A valine at the end of a helix, with a leucine beside it, marks one face of the STAS domain-containing protein from uncultured Jatrophihabitans sp. That greasy face, edged with charged residues, was the target for a nanobody. The structures and effects described here all came from models, and none was checked by experiment.

Target sequence: MDLDIIEDADVDDRAVLLISGSVDLDSRDKLLAAGRESLGRDDVDGLILDLAGVSFVDSTGIGAFVELSRDAEDRDATFSIRNPSPRVQRLVELVGLADAWTASTDS

Starting nanobody: QVQLVESGGGLVRTGGSLRLSCAASGSDFSDMVFKWYRQAPGLQREWIATIIDAGVETYASSVEGRFTGSRENEETVYLYLNNLEPEDTAVYYCEVIDLLEVTEYWGQGTQVTVSS

Modelled complex:
């Protein structure tokens, strides 16, 4: 399943990308390009990846999330994920990245 | 059955360098994330590095800039320890997370001793 990315309305000056499909080697570059474009916008203070439509994430996909979090940090912006499936949430927890990225899941 | 073997520990003087390795065996690993920890005598185990994909790593602030992880292949990772100080003396542990099976495995550790 190819990755689809839809830009949604900003939330509290954070760009929101609605992600559906698989985040893996084949889709990594598309995700990075979209996220970097969003972080390049004027008056954007962060990036939110909405994972409600994401059915699969592998280590390459996790790596893409890390790269985007670094891009956000380099410009003093936030990076977070929301609506991960139970499987994706557990993977992010096992790799030790949940606290950094999902601290604002309730917001 | 997965087994992890850490190696490369030893005795080194302050300012020296070591290369630790972690090798996973016992099944086909197609998708793994590796983590490094250390535990000094009398202290709690400390996370120090996560190696997610080729060229994608995160580090604890205590070692950032001095330690560098790299992924040799899907089954083996390295941790390069540079500018070592006596405070880096610890048993270094490797953990692997199998993303396909959503499980984790631990190695037995390798001792690093830094003399002043």
């Amino acid at each position: 399943m190819d990755l689809d990315i839809i830009e949604d309305a900003d939330v509290d000056d954070r760009a929101v990308l609605l992600i559906s499909g698989s985040v893996d080697l084949d889709s990594r570059d598309k995700l990075l390009a979209a996220g970097r474009e969003s972080l390049g916008r004027d008056d954007v203070d962060g990036l939110i990846l909405d994972l409600a439509g994401v059915s699969f994430v592998d280590s390459t996909g996790i790596g893409a999330f890390v790269e985007l979090s670094r891009d956000a940090e380099d410009r003093d912006a936030t990076f977070s994920i929301r609506n991960p499936s139970p499987r994706v949430q557990r993977l992010v927890e096992l790799v030790g990245l949940a606290d950094a990225w999902t601290a604002s899941t309730d917001s | 059955q997965v087994q992890l073997v850490e190696s490369g520990g030893g005795l080194v003087r302050t300012g020296g360098s070591l290369r630790l390795s972690c090798a996973a065996s016992g099944s086909d690993f197609s998708d793994m994330v590796f983590k490094w920890y250390r535990q000094a005598p009398g202290l709690q185990r400390e996370w120090i590095a996560t190696i997610i994909d080729a060229g994608v790593e995160t580090y604890a602030s205590s070692v950032e800039g001095r330690f560098t992880g790299s992924r040799e292949n899907e089954e083996t990772v390295y941790l390069y320890l540079n500018n070592l100080e006596p405070e880096d003396t610890a048993v270094y542990y490797c953990e692997v997370i199998d993303l396909l099976e959503v499980t984790e495995y631990w190695g037995q550790g390798t001792q690093v001793t830094v003399s002043s």

Numbering runs sequentially along each chain rather than following an antibody scheme. Every substitution was made in the nanobody, and each mutant was compared with the current lead, initially the starting sequence.

## Position 53

The first mutant changed D to T at position 53, in CDR2, where the aspartate grazed the target's S59 and T60. Predicted binding was enhanced, and this became the current lead. The threonine only brushed S59, so the benefit may have come from removing a negative charge near the target's D58.

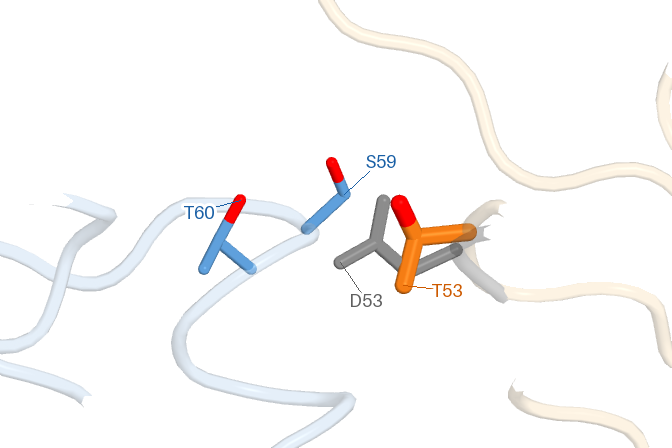
D to T at position 53 near the target's S59 and T60, with the old side chain gray, the new one orange and target residues blue. Only one of the repeated predictions is pictured each time, with dashes for its possible hydrogen bonds; the discussion ignores those that don't recur across predictions.

## Position 33

Next came V to G at position 33, a CDR1 residue resting on the target's V95. With glycine included, the binder was predicted to underperform the current lead. Glycine made no lasting contact, and although the binder's I52 now reached V95, some hydrophobic filling was probably lost.

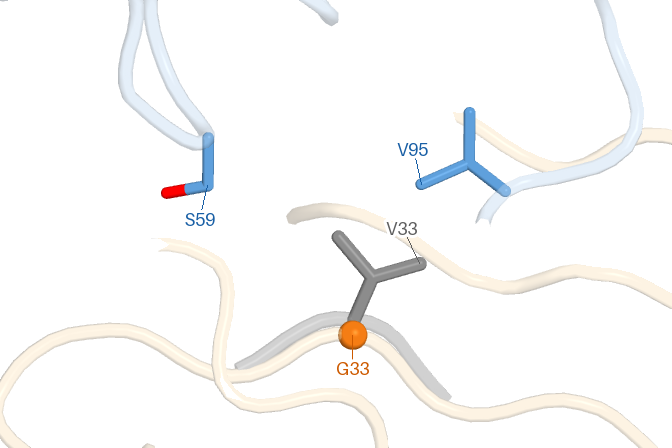
V to G at position 33, with the target's S59 and V95.

## Positions 52, 53 and 102

This mutant combined I to V at position 52, T to W at 53 and V to I at 102. The old residues touched, respectively, the target's I62 and V66, S59 (lightly), and R90 and L91. The current lead remained the better predicted binder. The binder's I102 added contacts and W53 still only skimmed S59, while V52 traded I62 and V66 for G63. That trade may have hurt, but it was not tested alone.

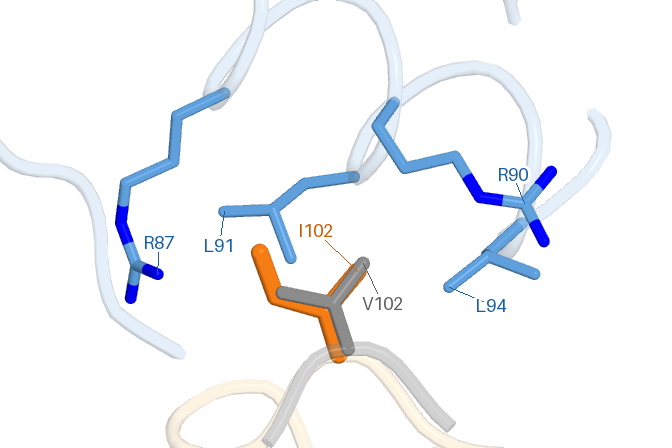
V to I at position 102, with the target's R87, R90, L91 and L94.

## Position 31

D to G at position 31 removed an aspartate that hydrogen-bonded to the side chain and backbone of the target's S59. The modelled interaction was undermined. Glycine offered only a backbone hydrogen bond, suggesting that the aspartate's grip was worth its closeness to the like-charged target D58.

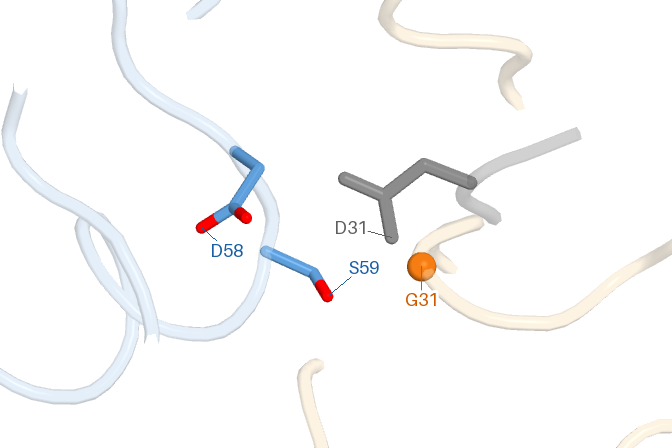
D to G at position 31, with the target's D58 and S59.

## Positions 33, 35 and 50

Here the substitutions were V to Y at position 33, K to Y at 35 and T to V at 50. All three old residues touched the target's V95, the threonine only faintly, and the lysine hydrogen-bonded to the backbone of L94 and V95. The predicted effect was strongly unfavorable. No reliable binding arrangement emerged, perhaps because two tyrosines crowded this spot.

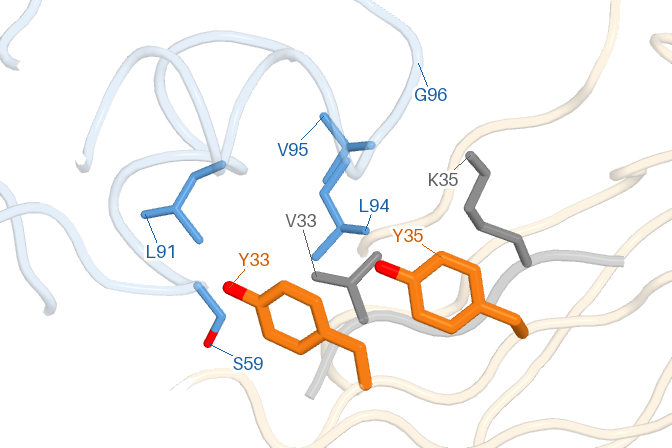
V to Y at position 33 and K to Y at 35, with the target's S59, L91, L94, V95 and G96.

## Positions 33, 35 and 50 again

The same residues around the target's V95 were changed differently: V to I at position 33, K to Y at 35 and T to S at 50. Predicted binding was diminished. The isoleucine reached the target's S59 and I62, and the serine made no stable contact. The tyrosine kept the backbone bond to V95 but lost the one to L94, a plausible though unisolated cause.

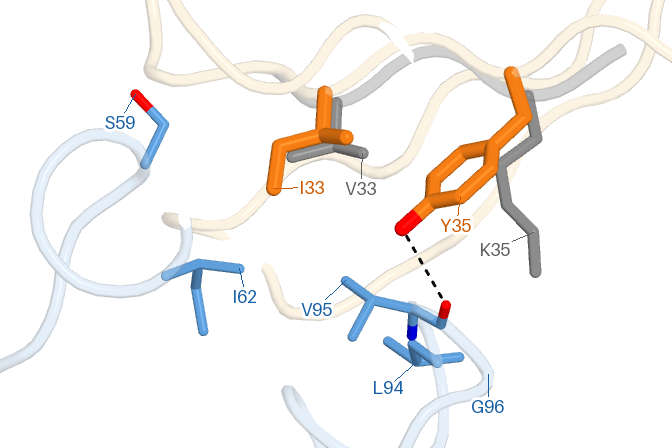
K to Y at position 35 and V to I at 33, with the target's S59, I62, L94, V95 and G96.

## Position 58

T to V at position 58 replaced a threonine that lightly touched the target's V66 and R70. The mutant was predicted to track the current lead closely and was not kept. Valine settled against V66, apparently too small a gain to matter.

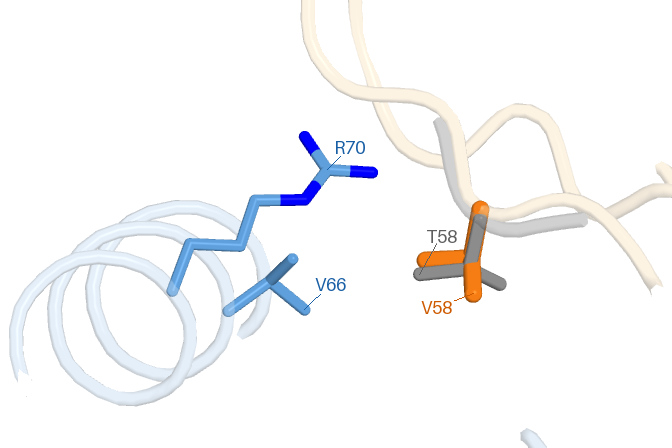
T to V at position 58, with the target's V66 and R70.

## Back to position 31

D to R at position 31 reversed the charge of the residue bonded to the target's S59, beside D58. The current lead stayed ahead in predicted binding. Arginine found no steady partner, not even D58. As with glycine, losing the aspartate's hydrogen bonds was the likely cost.

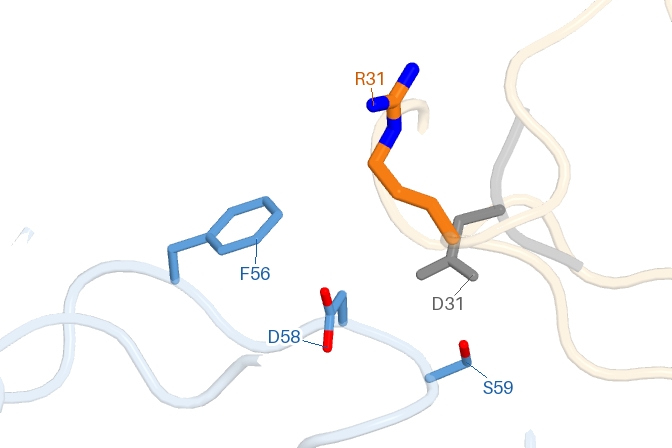
D to R at position 31, with the target's F56, D58 and S59.

## Position 29

F to Y at position 29 altered a CDR1 residue with no regular target contact. The modelled interaction was strengthened, making this the current lead. Tyrosine also stayed off the target, while the binder's T53 settled against the target's S59 and its V56 left G63. These contacts did not explain the gain.

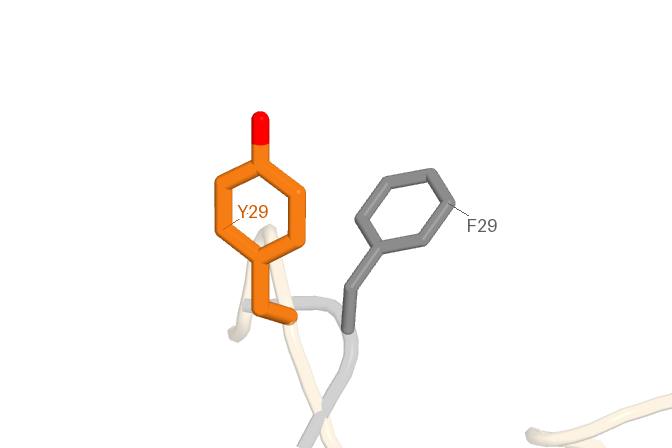
F to Y at position 29, with no target residue close enough to draw.

## Position 35

K to I at position 35 replaced the lysine bonded to the backbone of the target's L94 and V95. The predicted effect was unfavorable. Isoleucine still leaned on V95, but its side chain cannot form hydrogen bonds. Backbone carbonyls exposed at a helix end generally welcome a positive donor, which probably explained why lysine suited this spot.

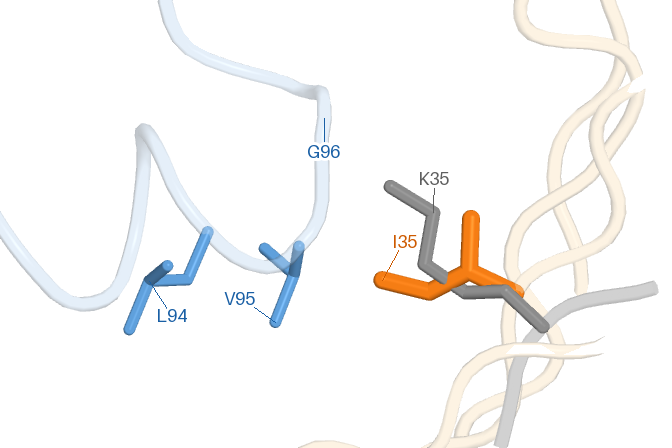
K to I at position 35, with the target's L94, V95 and G96.

## Positions 50, 58 and 104

This mutant carried T to V at position 50, T to D at 58 and E to D at 104. The old residues just reached the target's V95, V66 and R70, and L94, respectively. Predicted binding was preserved, and the current lead stayed. The new aspartate at 58 formed a salt bridge with R70, the one at 104 lay against L94, and the valine remained marginal. Exposed salt bridges often add little, because water competes for both charges.

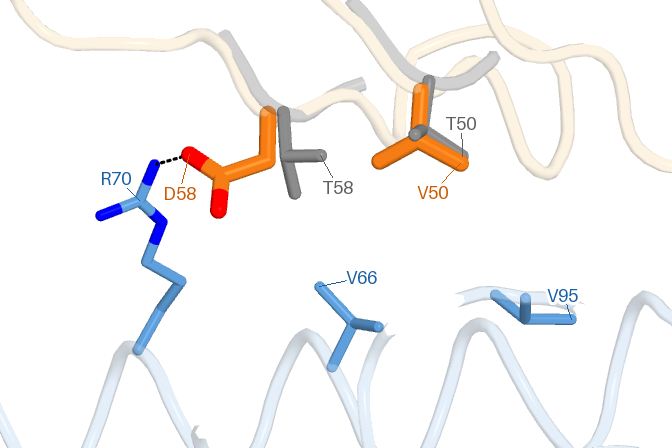
T to D at position 58 and T to V at 50, with the target's V66, R70 and V95.

## Position 97

I to R at position 97 changed a CDR3 residue lying against the target's L94. With arginine there, the binder was predicted to fall far short of the current lead. Arginine hydrogen-bonded to L94's backbone, but the binder's L100 and V102 lost contact with the target's R87. A long, charged side chain on this greasy patch probably disturbed the loop.

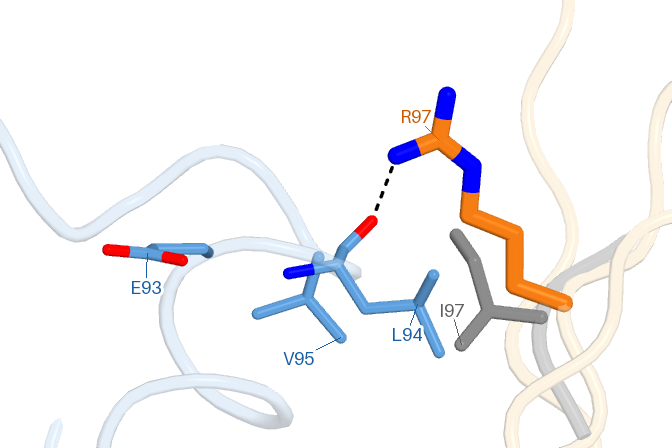
I to R at position 97, with the target's E93, L94 and V95.

## Position 97 again

I to V at position 97 shortened the same side chain on the target's L94. The mutant matched the current lead in predicted binding and was set aside. Valine kept the contact, suggesting that either branched hydrophobic residue would serve.

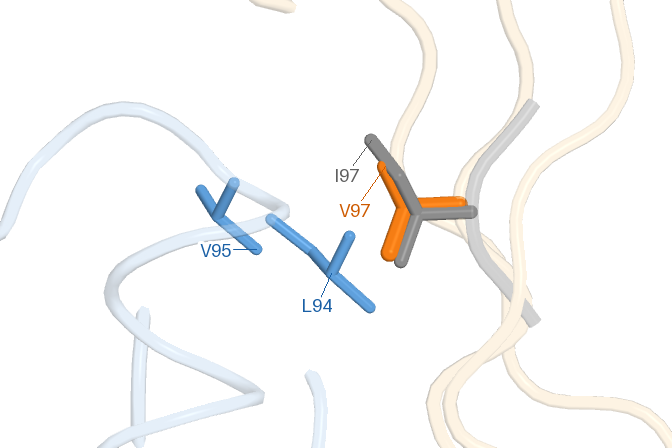
I to V at position 97, with the target's L94 and V95.

## Positions 33, 58 and 100

V to I at position 33 came with T to L at 58 and L to G at 100. The valine had rested on the target's V95, the threonine had skimmed V66 and R70, and the leucine's backbone had bonded to R87. The modelled interaction was strengthened, and all three were carried forward. The binder's I33 met the target's S59 and I62, its L58 met the target's V66 and L97, and glycine made no steady contact. Broader hydrophobic coverage may have helped, though no substitution could be credited alone.

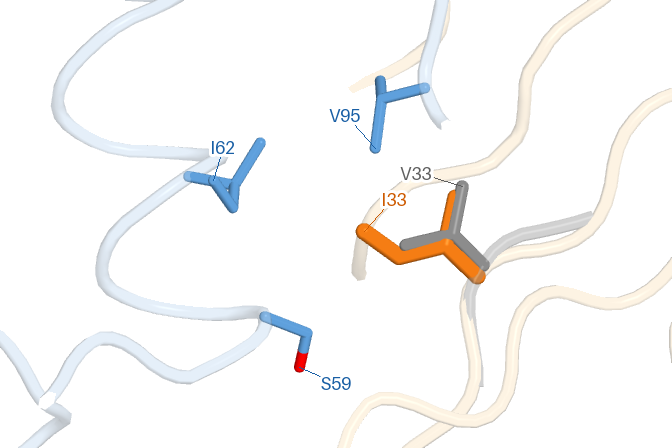
V to I at position 33, with the target's S59, I62 and V95.

## Positions 57, 103 and 104

Next were E to I at position 57, T to R at 103 and E to A at 104. The backbone at 57 bonded to the target's R70, and the other two residues grazed L94. The predicted effect was favorable, giving a new current lead. All three kept their contacts, so these offered no explanation. Together they made the nanobody more positive, which may have suited a target that is acidic overall.

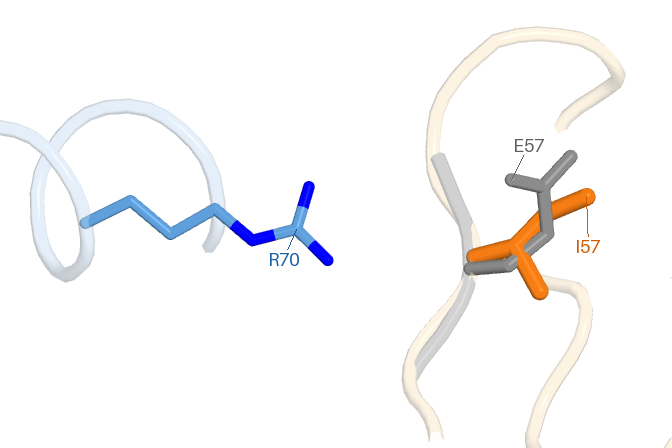
E to I at position 57, with the target's R70.

## Back to position 58

L to I at position 58 reshaped the side chain touching the target's V66 and L97. Predicted binding was preserved, and the leucine was retained. Isoleucine held V66 but lost L97, while the binder's I33 picked up the target's V95, perhaps evening things out.

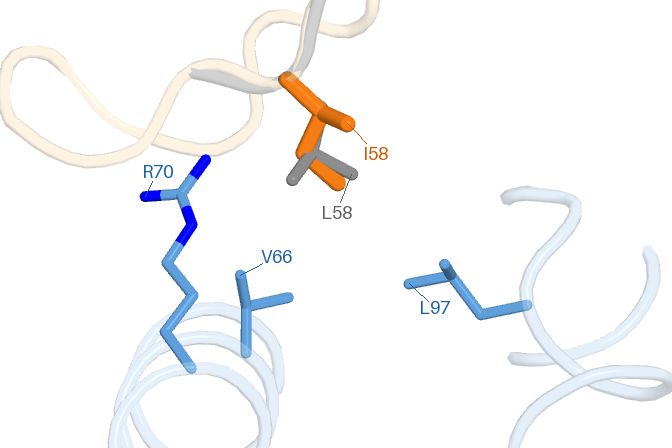
L to I at position 58, with the target's V66, R70 and L97.

## Positions 31, 33 and 97

This mutant joined D to S at position 31, I to F at 33 and I to A at 97. The old residues engaged the target's S59, S59 and I62, and L94 and V95, respectively. It was predicted to bind far more weakly than the current lead. Serine and alanine lost touch with the target, phenylalanine shifted to L94 and V95, and the binder's K35 lost its bond to V95. Several losses probably added up.

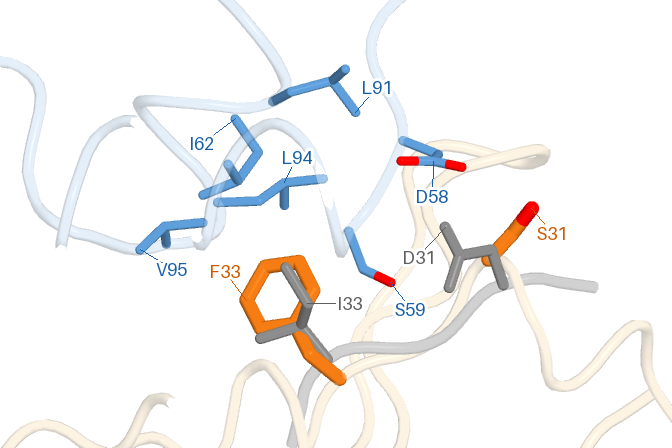
I to F at position 33 and D to S at 31, with the target's D58, S59, I62, L91, L94 and V95.

## Position 104

A to S at position 104 changed a residue at the fringe of the target's L94. The mutant was predicted to match the current lead and was not adopted. Serine stayed equally peripheral, so its hydroxyl likely had little to do.

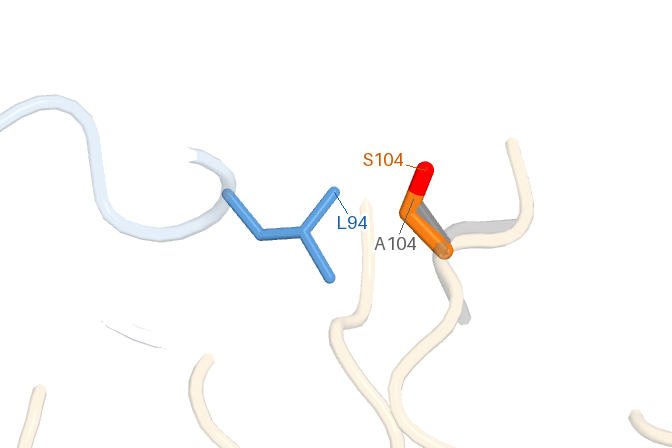
A to S at position 104, with the target's L94.

## What the target wants

The best design carried Y29, I33, T53, I57, L58, G100, R103 and A104. It was predicted to bind far better than the starting nanobody, with a confidently modelled interface.

Final nanobody: QVQLVESGGGLVRTGGSLRLSCAASGSDYSDMIFKWYRQAPGLQREWIATIITAGVILYASSVEGRFTGSRENEETVYLYLNNLEPEDTAVYYCEVIDLGEVRAYWGQGTQVTVSS

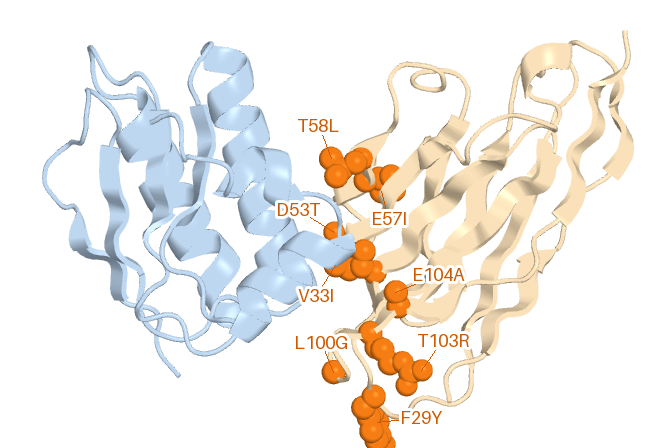
The final complex, with the target pale blue, the binder pale orange and the side chains that differ from the start as orange spheres.

The predictions favored aliphatic side chains across the target's hydrophobic face. The binder's I33, I52, V56 and L58 covered the region around the target's I62 and V66, while its I97 (or a valine), L99 and V102 covered L91, L94 and V95.

They also favored particular polar anchors: the binder's D31 on the target's S59, and its K35 on the backbone of L94 and V95. Backbone bonds from binder positions 57 and 99 held the target's R70 and R87. Threonine was preferred to aspartate at 53, and tyrosine to phenylalanine at 29.

On these predictions, the things to avoid were replacing D31 or K35, putting glycine at 33 and putting arginine at 97. Aromatic residues at 33 or 35 also accompanied weaker predicted binding, though only in combined mutants.